Editing a nanobody against ribosomal protein bL17

The target is bL17, a protein of the large ribosomal subunit, here from Actinomycetota. The binding site spans several strands, an adjoining loop and nearby helical surface. The binder is a 122-residue nanobody, numbered sequentially rather than by an antibody scheme.

Target sequence: MTTCSPSPTSARSPSTRSSSVSTSGACRCAPRRSEVQGTPTKGRRLGGDAAHQKAMLGNLVASLVAAEALVTTESKAKAMRPVVEKVITKARKGGVHNQRQVVALIRDKDMANKLFEEIAPRYSDRPGGYTRILKLGPRHGDNAPMARIELV

Starting nanobody: QVQLVETGGGLVQAGGSLRLSCAASGNTSGIFYMGWYRQAPGKQRELVAAINRGGGTDYADSVQGRFTISRDNAKNAVYLQMNSLTPEDTAVYFCNAIAYSPDDPDRADEYWGQGTQVTVSS

Computed backbone of the complex, before any changes:
């Protein structure tokens, strides 16, 4: 296409010179950049991000079940607490269905077995509140607030 | 990477006092929390006292007013002054330190000493 091309309807095929018009929709309709920042928001569940968060929380819960306490950031301790409460409640209810659900949540069959056989019996008289979070203050460096989450 | 050495345990009569010391050595630059736990026979390990990087302290209800934690930042050491001891304070006392984990920034590393026996006789 030369400059004398009479295709004004070439609204052109959208490109473009580039210059002014090359800044145009066709080229720039390319998918946007990801602006995924390090600043999380409540309920932040972008596709792969949601799966990653679920896997991370499951791993943290499995680690907590194994050691019965762990230290992490305050935000992660608070995020994992409802998952811990849920899996202990399911373990108290018992049965194959609940055990399969716990295995799915924490993705660790051995720790699910520990929950059902060893941990849940400790709470037969307790309908909730299976964890305690101890605030430990800021770590060196970035001063991230840290917490210890433990089974009570 | 961090080694904790407790000293100061022993046998004491009820009403007496002991001072426990815990010194940290090794790669101590990331330690941001230190404290004392205890474990009596047949019981779970429980927090006794702790101190964080900002100077905040935390005490178990059963020792509040009788025990005092303090630290020496230059030596990376903490001390537990235990007054008005009773037989119920008999336990193995463990020093605990928590440090930044370079391998997993979402976690911290916990270190424990080998424990020192405190026995309070009636």
């Amino acid at each position: 296409m030369t400059t004398c091309s009479p295709s004004p309807t070439s609204a052109r095929s959208p490109s473009t010179r580039s210059s002014s018009v090359s800044t145009s929709g066709a080229c720039r309709c390319a998918p946007r950049r990801s602006e995924v920042q390090g600043t999380p928001t409540k309920g932040r569940r972008l596709g792969g991000d949601a799966a990653h968060q679920k896997a991370m929380l499951g791993n943290l819960v499995a680690s907590l079940v194994a050691a019965e306490a762990l230290v992490t950031t305050e935000s992660k301790a608070k995020a994992m607490r409802p998952v811990v409460e849920k899996v202990i409640t399911k373990a108290r209810k018992g049965g194959v269905h609940n055990q399969r659900q716990v295995v799915a949540l924490i993705r660790d069959k051995d720790m699910a077995n520990k929950l059902f056989e060893e941990i849940a019996p400790r709470y037969s008289d307790r309908p909730g509140g299976y964890t305690r979070i101890l605030k430990l203050g800021p770590r060196h460096g970035d001063n991230a607030p840290m917490a210890r989450i433990e089974l009570v | 990477q961090v080694q904790l050495v407790e000293t100061g345990g022993g046998l004491v009569q009820a009403g007496g006092s002991l001072r426990l010391s815990c010194a940290a050595s090794g790669n101590t630059s990331g330690i941001f929390y230190m404290g004392w736990y205890r474990q009596a026979p047949g019981k779970q390990r429980e927090l006794v006292a702790a101190i964080n990087r900002g100077g905040g302290t935390d005490y178990a209800d059963s020792v509040q007013g009788r025990f005092t934690i303090s630290r020496d930042n230059a030596k990376n050491a903490v001390y537990l002054q235990m007054n008005s001891l009773t037989p119920e304070d008999t336990a193995v006392y463990f020093c605990n330190a928590i440090a930044y984990s370079p391998d997993d920034p979402d976690r911290a590393d916990e270190y424990w000493g080998q424990g020192t026996q405190v026995t309070v006789s009636s």

All structures and binding outcomes here come from computer prediction, and none has been measured. Each candidate is made from, and compared with, the best design so far, called the reference. Edits always refer to nanobody residues.

What does G30L+Y33F do in CDR1? This candidate is predicted to bind more tightly and becomes the reference. G30 hardly reaches the target's H140, whereas L30 rests against it and hydrogen-bonds to it through the backbone. F33 keeps the tyrosine's contact with target L136 while shedding a hydroxyl. Elsewhere, the binder's L47 meets target L134, and its A108 loses a backbone hydrogen bond to target V71. Better nonpolar packing may explain the gain, but this comparison cannot credit either edit alone.

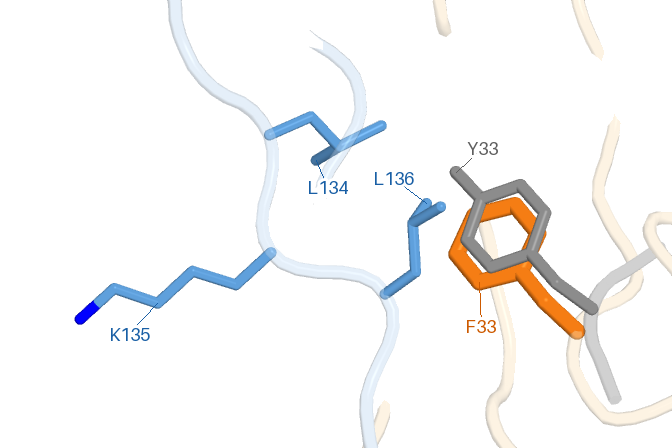
Y33F beside target L134, K135 and L136, with the old side chain gray, the new one orange and target residues blue. Only one of the repeated predictions is pictured each time, with dashes for its possible hydrogen bonds; the text counts only contacts that most of the models share.

How does Y100P+D106Y in CDR3 fare? The pair is predicted to be severely damaging, and the reference stays. No reliable binding pose emerges. In the reference, Y100 lies against target R139, while D106 forms a salt bridge with target K76 and a backbone hydrogen bond to T72. Proline restricts the loop and tyrosine removes the negative charge, so either could be responsible.

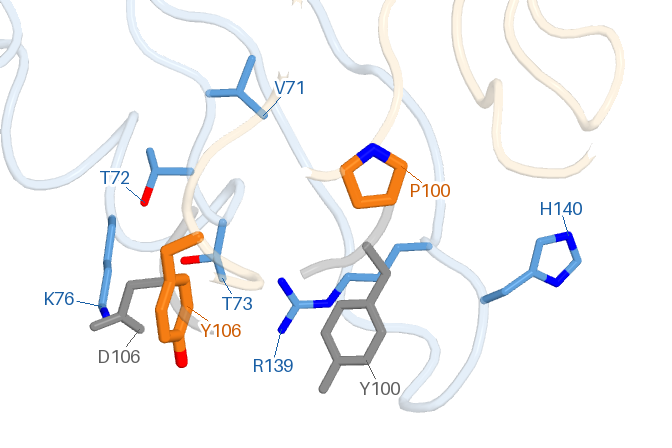
Y100P+D106Y with target V71, T72, T73, K76, R139 and H140.

What happens with D106V alone? It is predicted to destabilize the complex greatly and is dropped. The binder can no longer be placed with confidence. Valine is close to aspartate in size but cannot form a salt bridge, which suggests that pairing with the target's K76 matters.

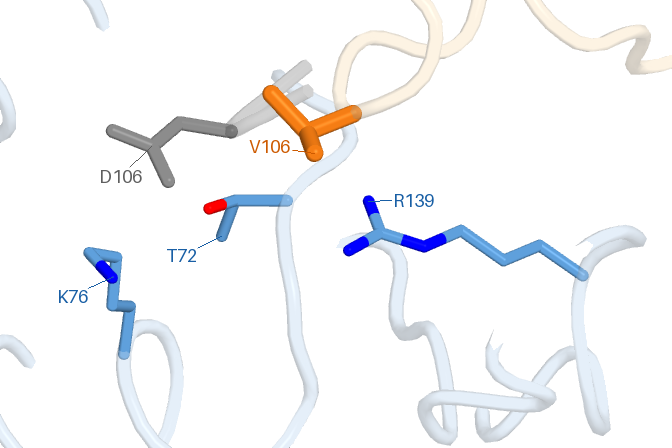
D106V laid onto the earlier design's pose, near target T72, K76 and R139.

What comes of L30F+D58Q, in CDR1 and CDR2? The combination is predicted to be advantageous, and both edits enter the reference. D58 only grazes target L134, but the longer, neutral Q58 hydrogen-bonds to the backbone of target K135. F30 actually engages target H140 less than leucine does. The new hydrogen bond is thus the likelier source of the gain, though neither edit is tested alone.

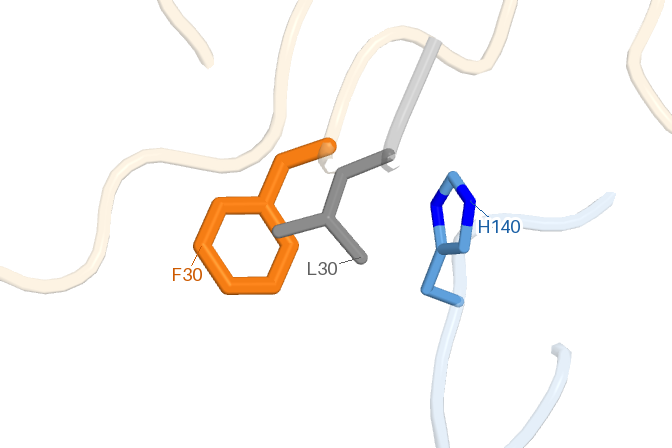
L30F beside target H140.

How does the complex respond to Q58W+D106R, in CDR2 and CDR3? Binding is predicted to be much weaker, so neither edit is kept. There is no dependable pose to inspect. Tryptophan replaces the amide that bonds to the backbone of target K135, and arginine would bring a positive charge toward target K76. Both are plausible causes.

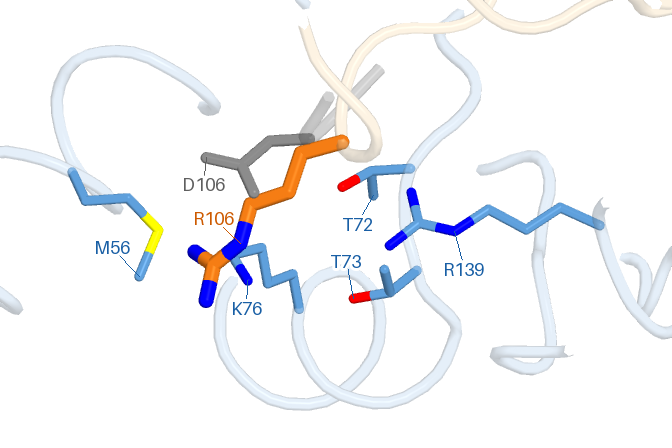
D106R laid onto the earlier design's pose, near target M56, T72, T73, K76 and R139.

What is the effect of F32E+R107M, in CDR1 and CDR3? This candidate is predicted to bind more weakly and is set aside. F32 sits against target L136, R139 and M146. E32 gives up the two nonpolar partners, touching R139 and H140 and bonding to the H140 backbone. M107 settles against target L60, which arginine only brushes. The pose shifts, and the binder's D106 gains a salt bridge with target R139 while its R53 loses a hydrogen bond to that residue's backbone. The new contacts apparently do not repay the losses.

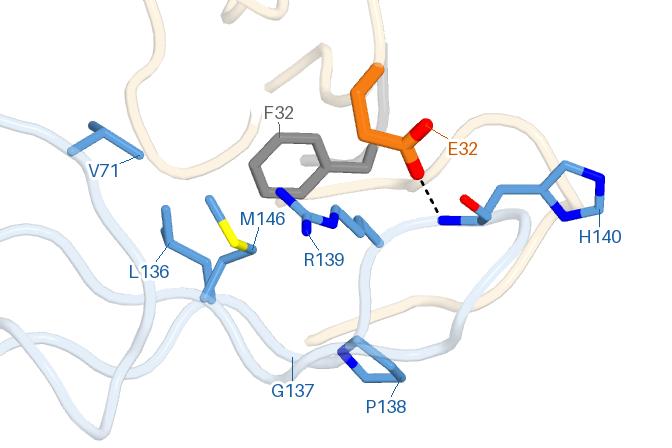
F32E with target V71, L136, G137, P138, R139, H140 and M146.

What if F33Y restores the starting residue in CDR1? The edit is predicted to be highly damaging, and F33 stays. Adding just a hydroxyl to the ring that touches target L136 leaves no trustworthy pose, perhaps because a polar group fits poorly there. Yet the starting design does dock with Y33, so the size of this penalty probably depends on the other edits now present.

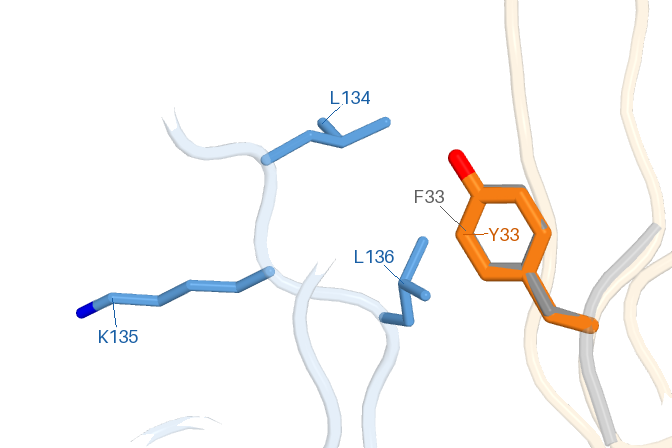
F33Y laid onto the earlier design's pose, near target L134, K135 and L136.

Where does F30W+F33Q in CDR1 lead? It is predicted to destabilize the complex severely and is discarded. The binder's placement becomes uncertain. Tryptophan enlarges a residue that only skims target H140, while glutamine replaces the ring against target L136 with a polar chain. Given the result for F33Y, position 33 is the stronger suspect.

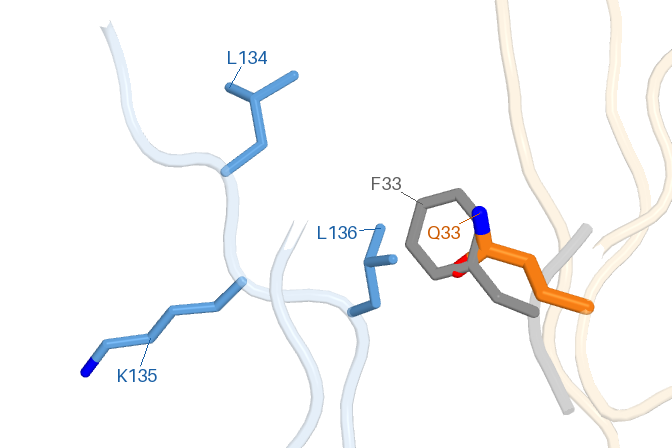
F33Q beside target L134, K135 and L136.

What does Y100D do in CDR3? This candidate is predicted to bind much more tightly and becomes the reference. Tyrosine simply leans on target R139. Aspartate touches both R139 and H140 and hydrogen-bonds to the backbone of H140 and G141. A short carboxylate is well suited to accepting bonds from a loop's backbone NH groups, and the nearby positive R139 may help. The binder's I31 also gains a backbone hydrogen bond to target H140, while its S29 loses one.

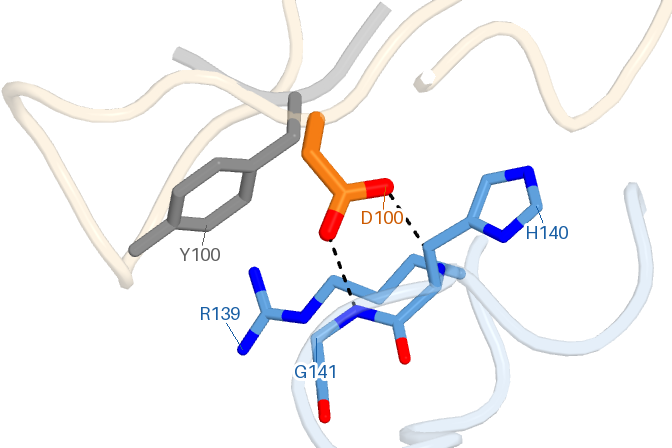
Y100D with target R139, H140 and G141.

And D100H at the same position? Much weaker binding is predicted, so D100 remains. Histidine keeps the contact with target R139 but loses the hydrogen bonds to H140 and G141. Its contacts resemble tyrosine's, which supports the idea that those bonds account for aspartate's advantage.

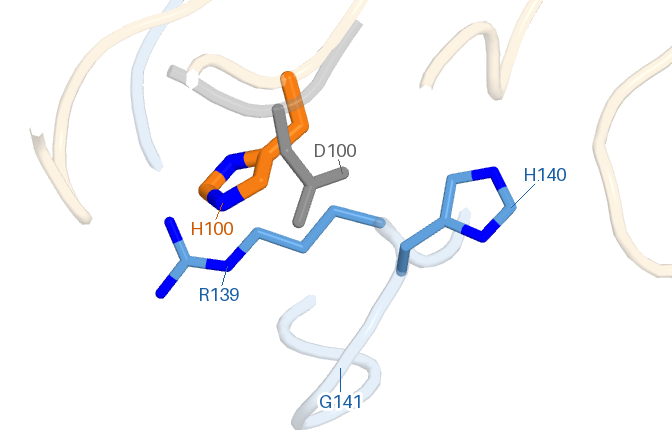
D100H with target R139, H140 and G141.

How does S29R+F33K in CDR1 turn out? The pair is predicted to be very damaging and is not carried forward. It yields no credible pose. S29 has little contact with target H140, so there is little to lose there, although arginine adds bulk and charge. Lysine removes the ring from target L136 and puts a charge by that nonpolar side chain, probably the greater cost.

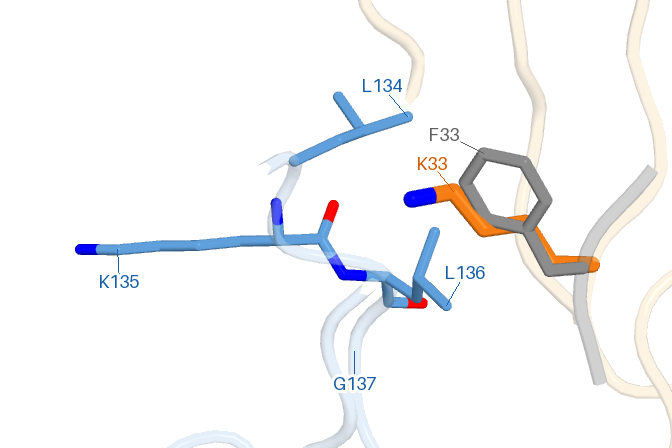
F33K laid onto the earlier design's pose, near target L134, K135, L136 and G137.

What follows from D106W in CDR3? The complex is predicted to be strongly destabilized, and the reference is unchanged. Tryptophan preserves the backbone hydrogen bond to target T72, still touches K76 and also reaches M56. What it loses is the salt bridge to K76. Added nonpolar contact seems a poor substitute for that charge pair.

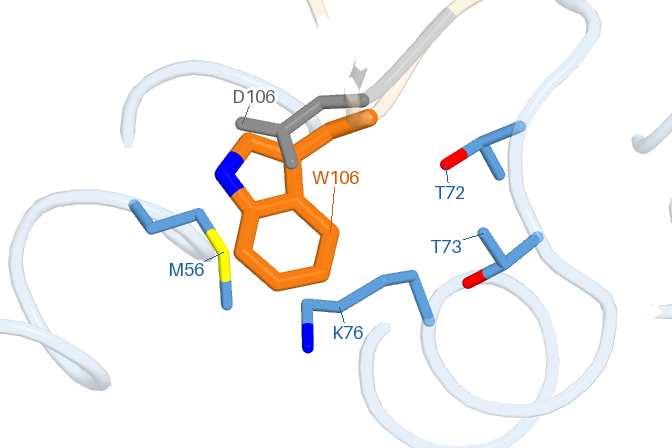
D106W with target M56, T72, T73 and K76.

What about F32V+R53K, in CDR1 and CDR2? This candidate is predicted to bind far more weakly and is rejected, with no reliable pose. In the reference, F32 spans target L136, P138, R139 and M146, and R53 hydrogen-bonds to target N143 and the R139 backbone. Valine is likely too short to cover that patch, and lysine keeps the charge without arginine's broad hydrogen-bonding group. Their effects cannot be separated.

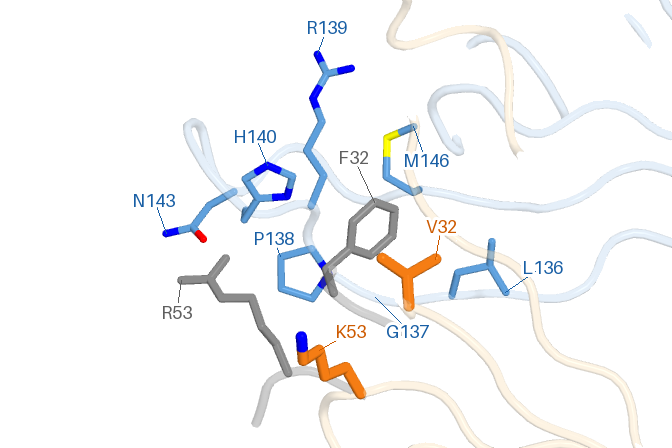
F32V+R53K with target L136, G137, P138, R139, H140, N143 and M146.

How does F32H fare in CDR1? It is predicted to destabilize the complex, so F32 is retained. Like glutamate, histidine leaves target L136 and M146, touches R139 and H140, and bonds to the H140 backbone. The pose shifts, bringing the binder's F33 against target G137, P138 and R139 but costing its R53 the hydrogen bonds to R139 and N143. A polar ring appears unable to hold the nonpolar patch as phenylalanine does.

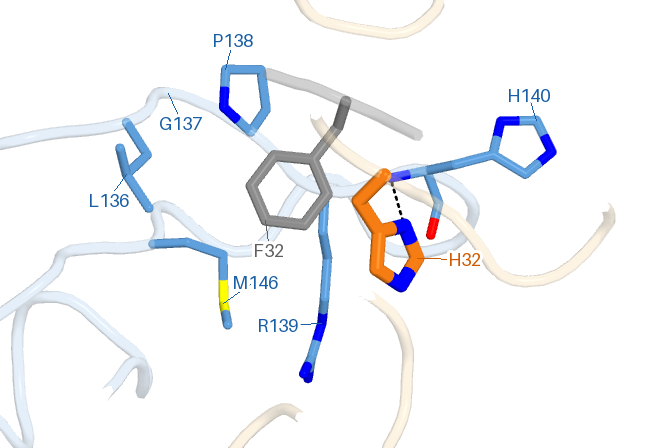
F32H with target L136, G137, P138, R139, H140 and M146.

What does F30N+A108S change, in CDR1 and CDR3? Binding is predicted to weaken, and the edits are dropped. In the present reference F30 rests against target H140, which N30 scarcely reaches. A108 again has its backbone hydrogen bond to target V71, and S108 keeps both that bond and the close contact. The binder's R107 gains a hydrogen bond to target S63. The loss may come from the missing ring or from placing a hydroxyl beside a valine.

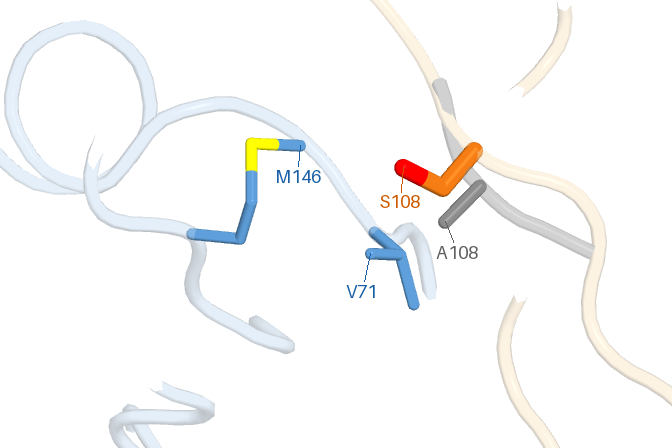
A108S beside target V71 and M146.

What results from I98L+D100G in CDR3? The pair is predicted to be seriously damaging and is left behind. L98 touches target V71 and L136 just as isoleucine does. G100 makes no lasting target contact, forfeiting aspartate's hold on R139, H140 and G141. The binder's F32 also parts from target L136. Position 100 is the likely cause, as D100H suggests, though I98L may contribute.

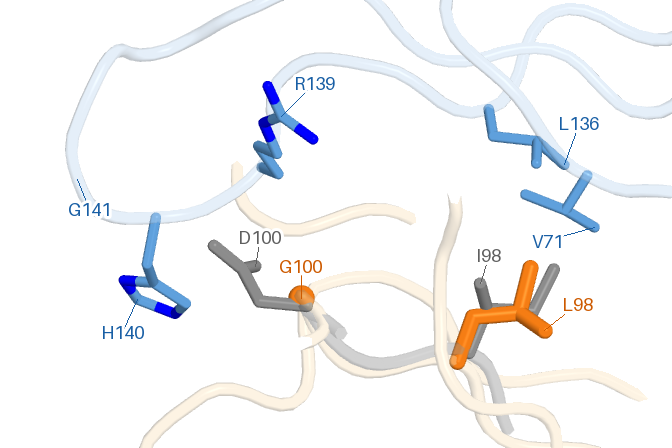
I98L+D100G with target V71, L136, R139, H140 and G141.

How does Q58Y+D106L, in CDR2 and CDR3, compare? It is predicted to bind much more weakly, and the reference holds. Y58 loses the hydrogen bond to the backbone of target K135 and finds no steady partner. L106 behaves like tryptophan, touching target M56 and K76 and keeping the backbone bond to T72 without the salt bridge. Each edit removes a polar interaction, so both may count.

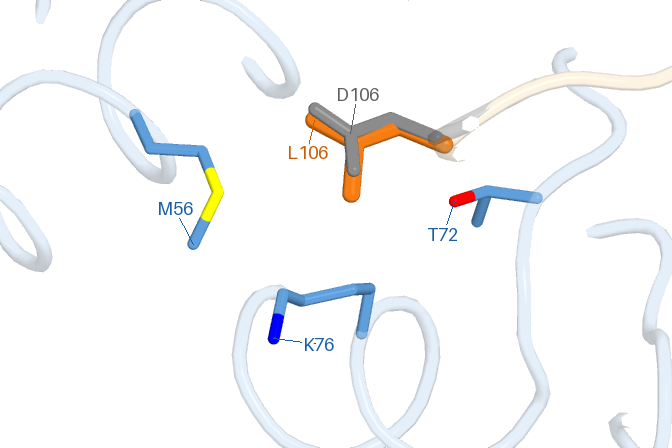
D106L with target M56, T72 and K76.

What happens with S29P+F33I in CDR1? A large destabilization is predicted, and the candidate is not adopted. No convincing pose is found. Proline may distort the loop where S29 skirts target H140. Isoleucine is nonpolar, but its branched shape may not meet target L136 as a flat ring does. Either change could explain the result.

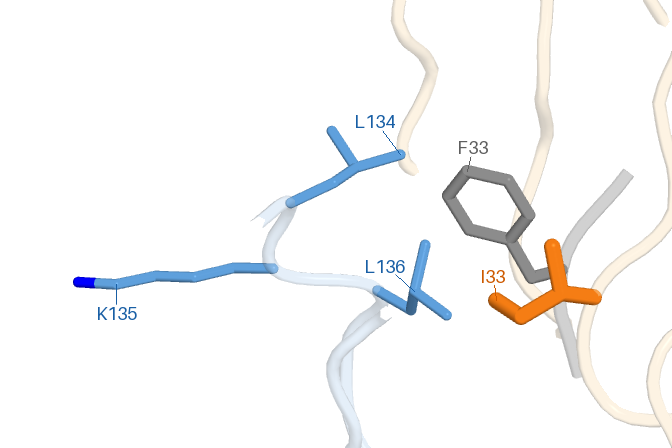
F33I beside target L134, K135 and L136.

The best design overall is the reference established by Y100D, which differs from the start by G30F+Y33F+D58Q+Y100D. It is predicted to bind much more tightly than the starting nanobody, and its interface is modelled with confidence.

Final nanobody: QVQLVETGGGLVQAGGSLRLSCAASGNTSFIFFMGWYRQAPGKQRELVAAINRGGGTQYADSVQGRFTISRDNAKNAVYLQMNSLTPEDTAVYFCNAIADSPDDPDRADEYWGQGTQVTVSS

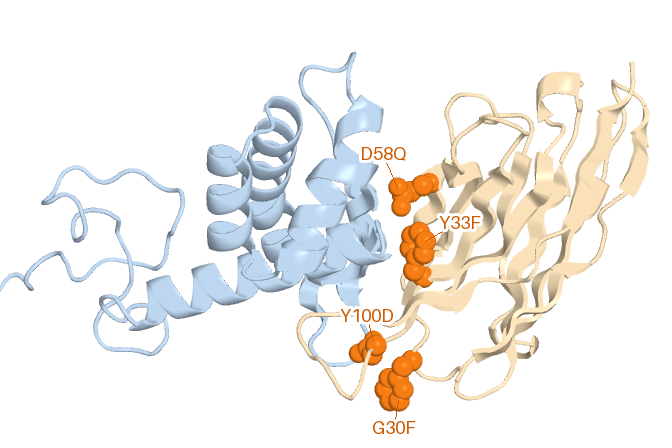
The whole final complex, with the target pale blue, the binder pale orange and side chains that differ from the start as orange spheres.

For this target, the predictions favor a nonpolar core flanked by well-placed polar groups. The core uses the binder's F32 against target L136, P138, R139 and M146, F33 against L136, and I98 against V71 and L136. In CDR3, they favor aspartate at 100, bonding to the backbone of target H140 and G141, and aspartate at 106, paired with target K76.

Other features have less direct support, because they are changed only in pairs or not at all. These include the binder's F30 against target H140, R53 bonding to target R139 and N143, Q58 reaching the target K135 backbone, A108 along target V71, and E110 in a salt bridge with target R148.

The predictions disfavor polar or smaller side chains at binder position 32, every tested replacement of F33, and loss of the carboxylate at 100 or 106. At 106 in particular, a larger side chain that touches more of the target does not appear to make up for the missing charge.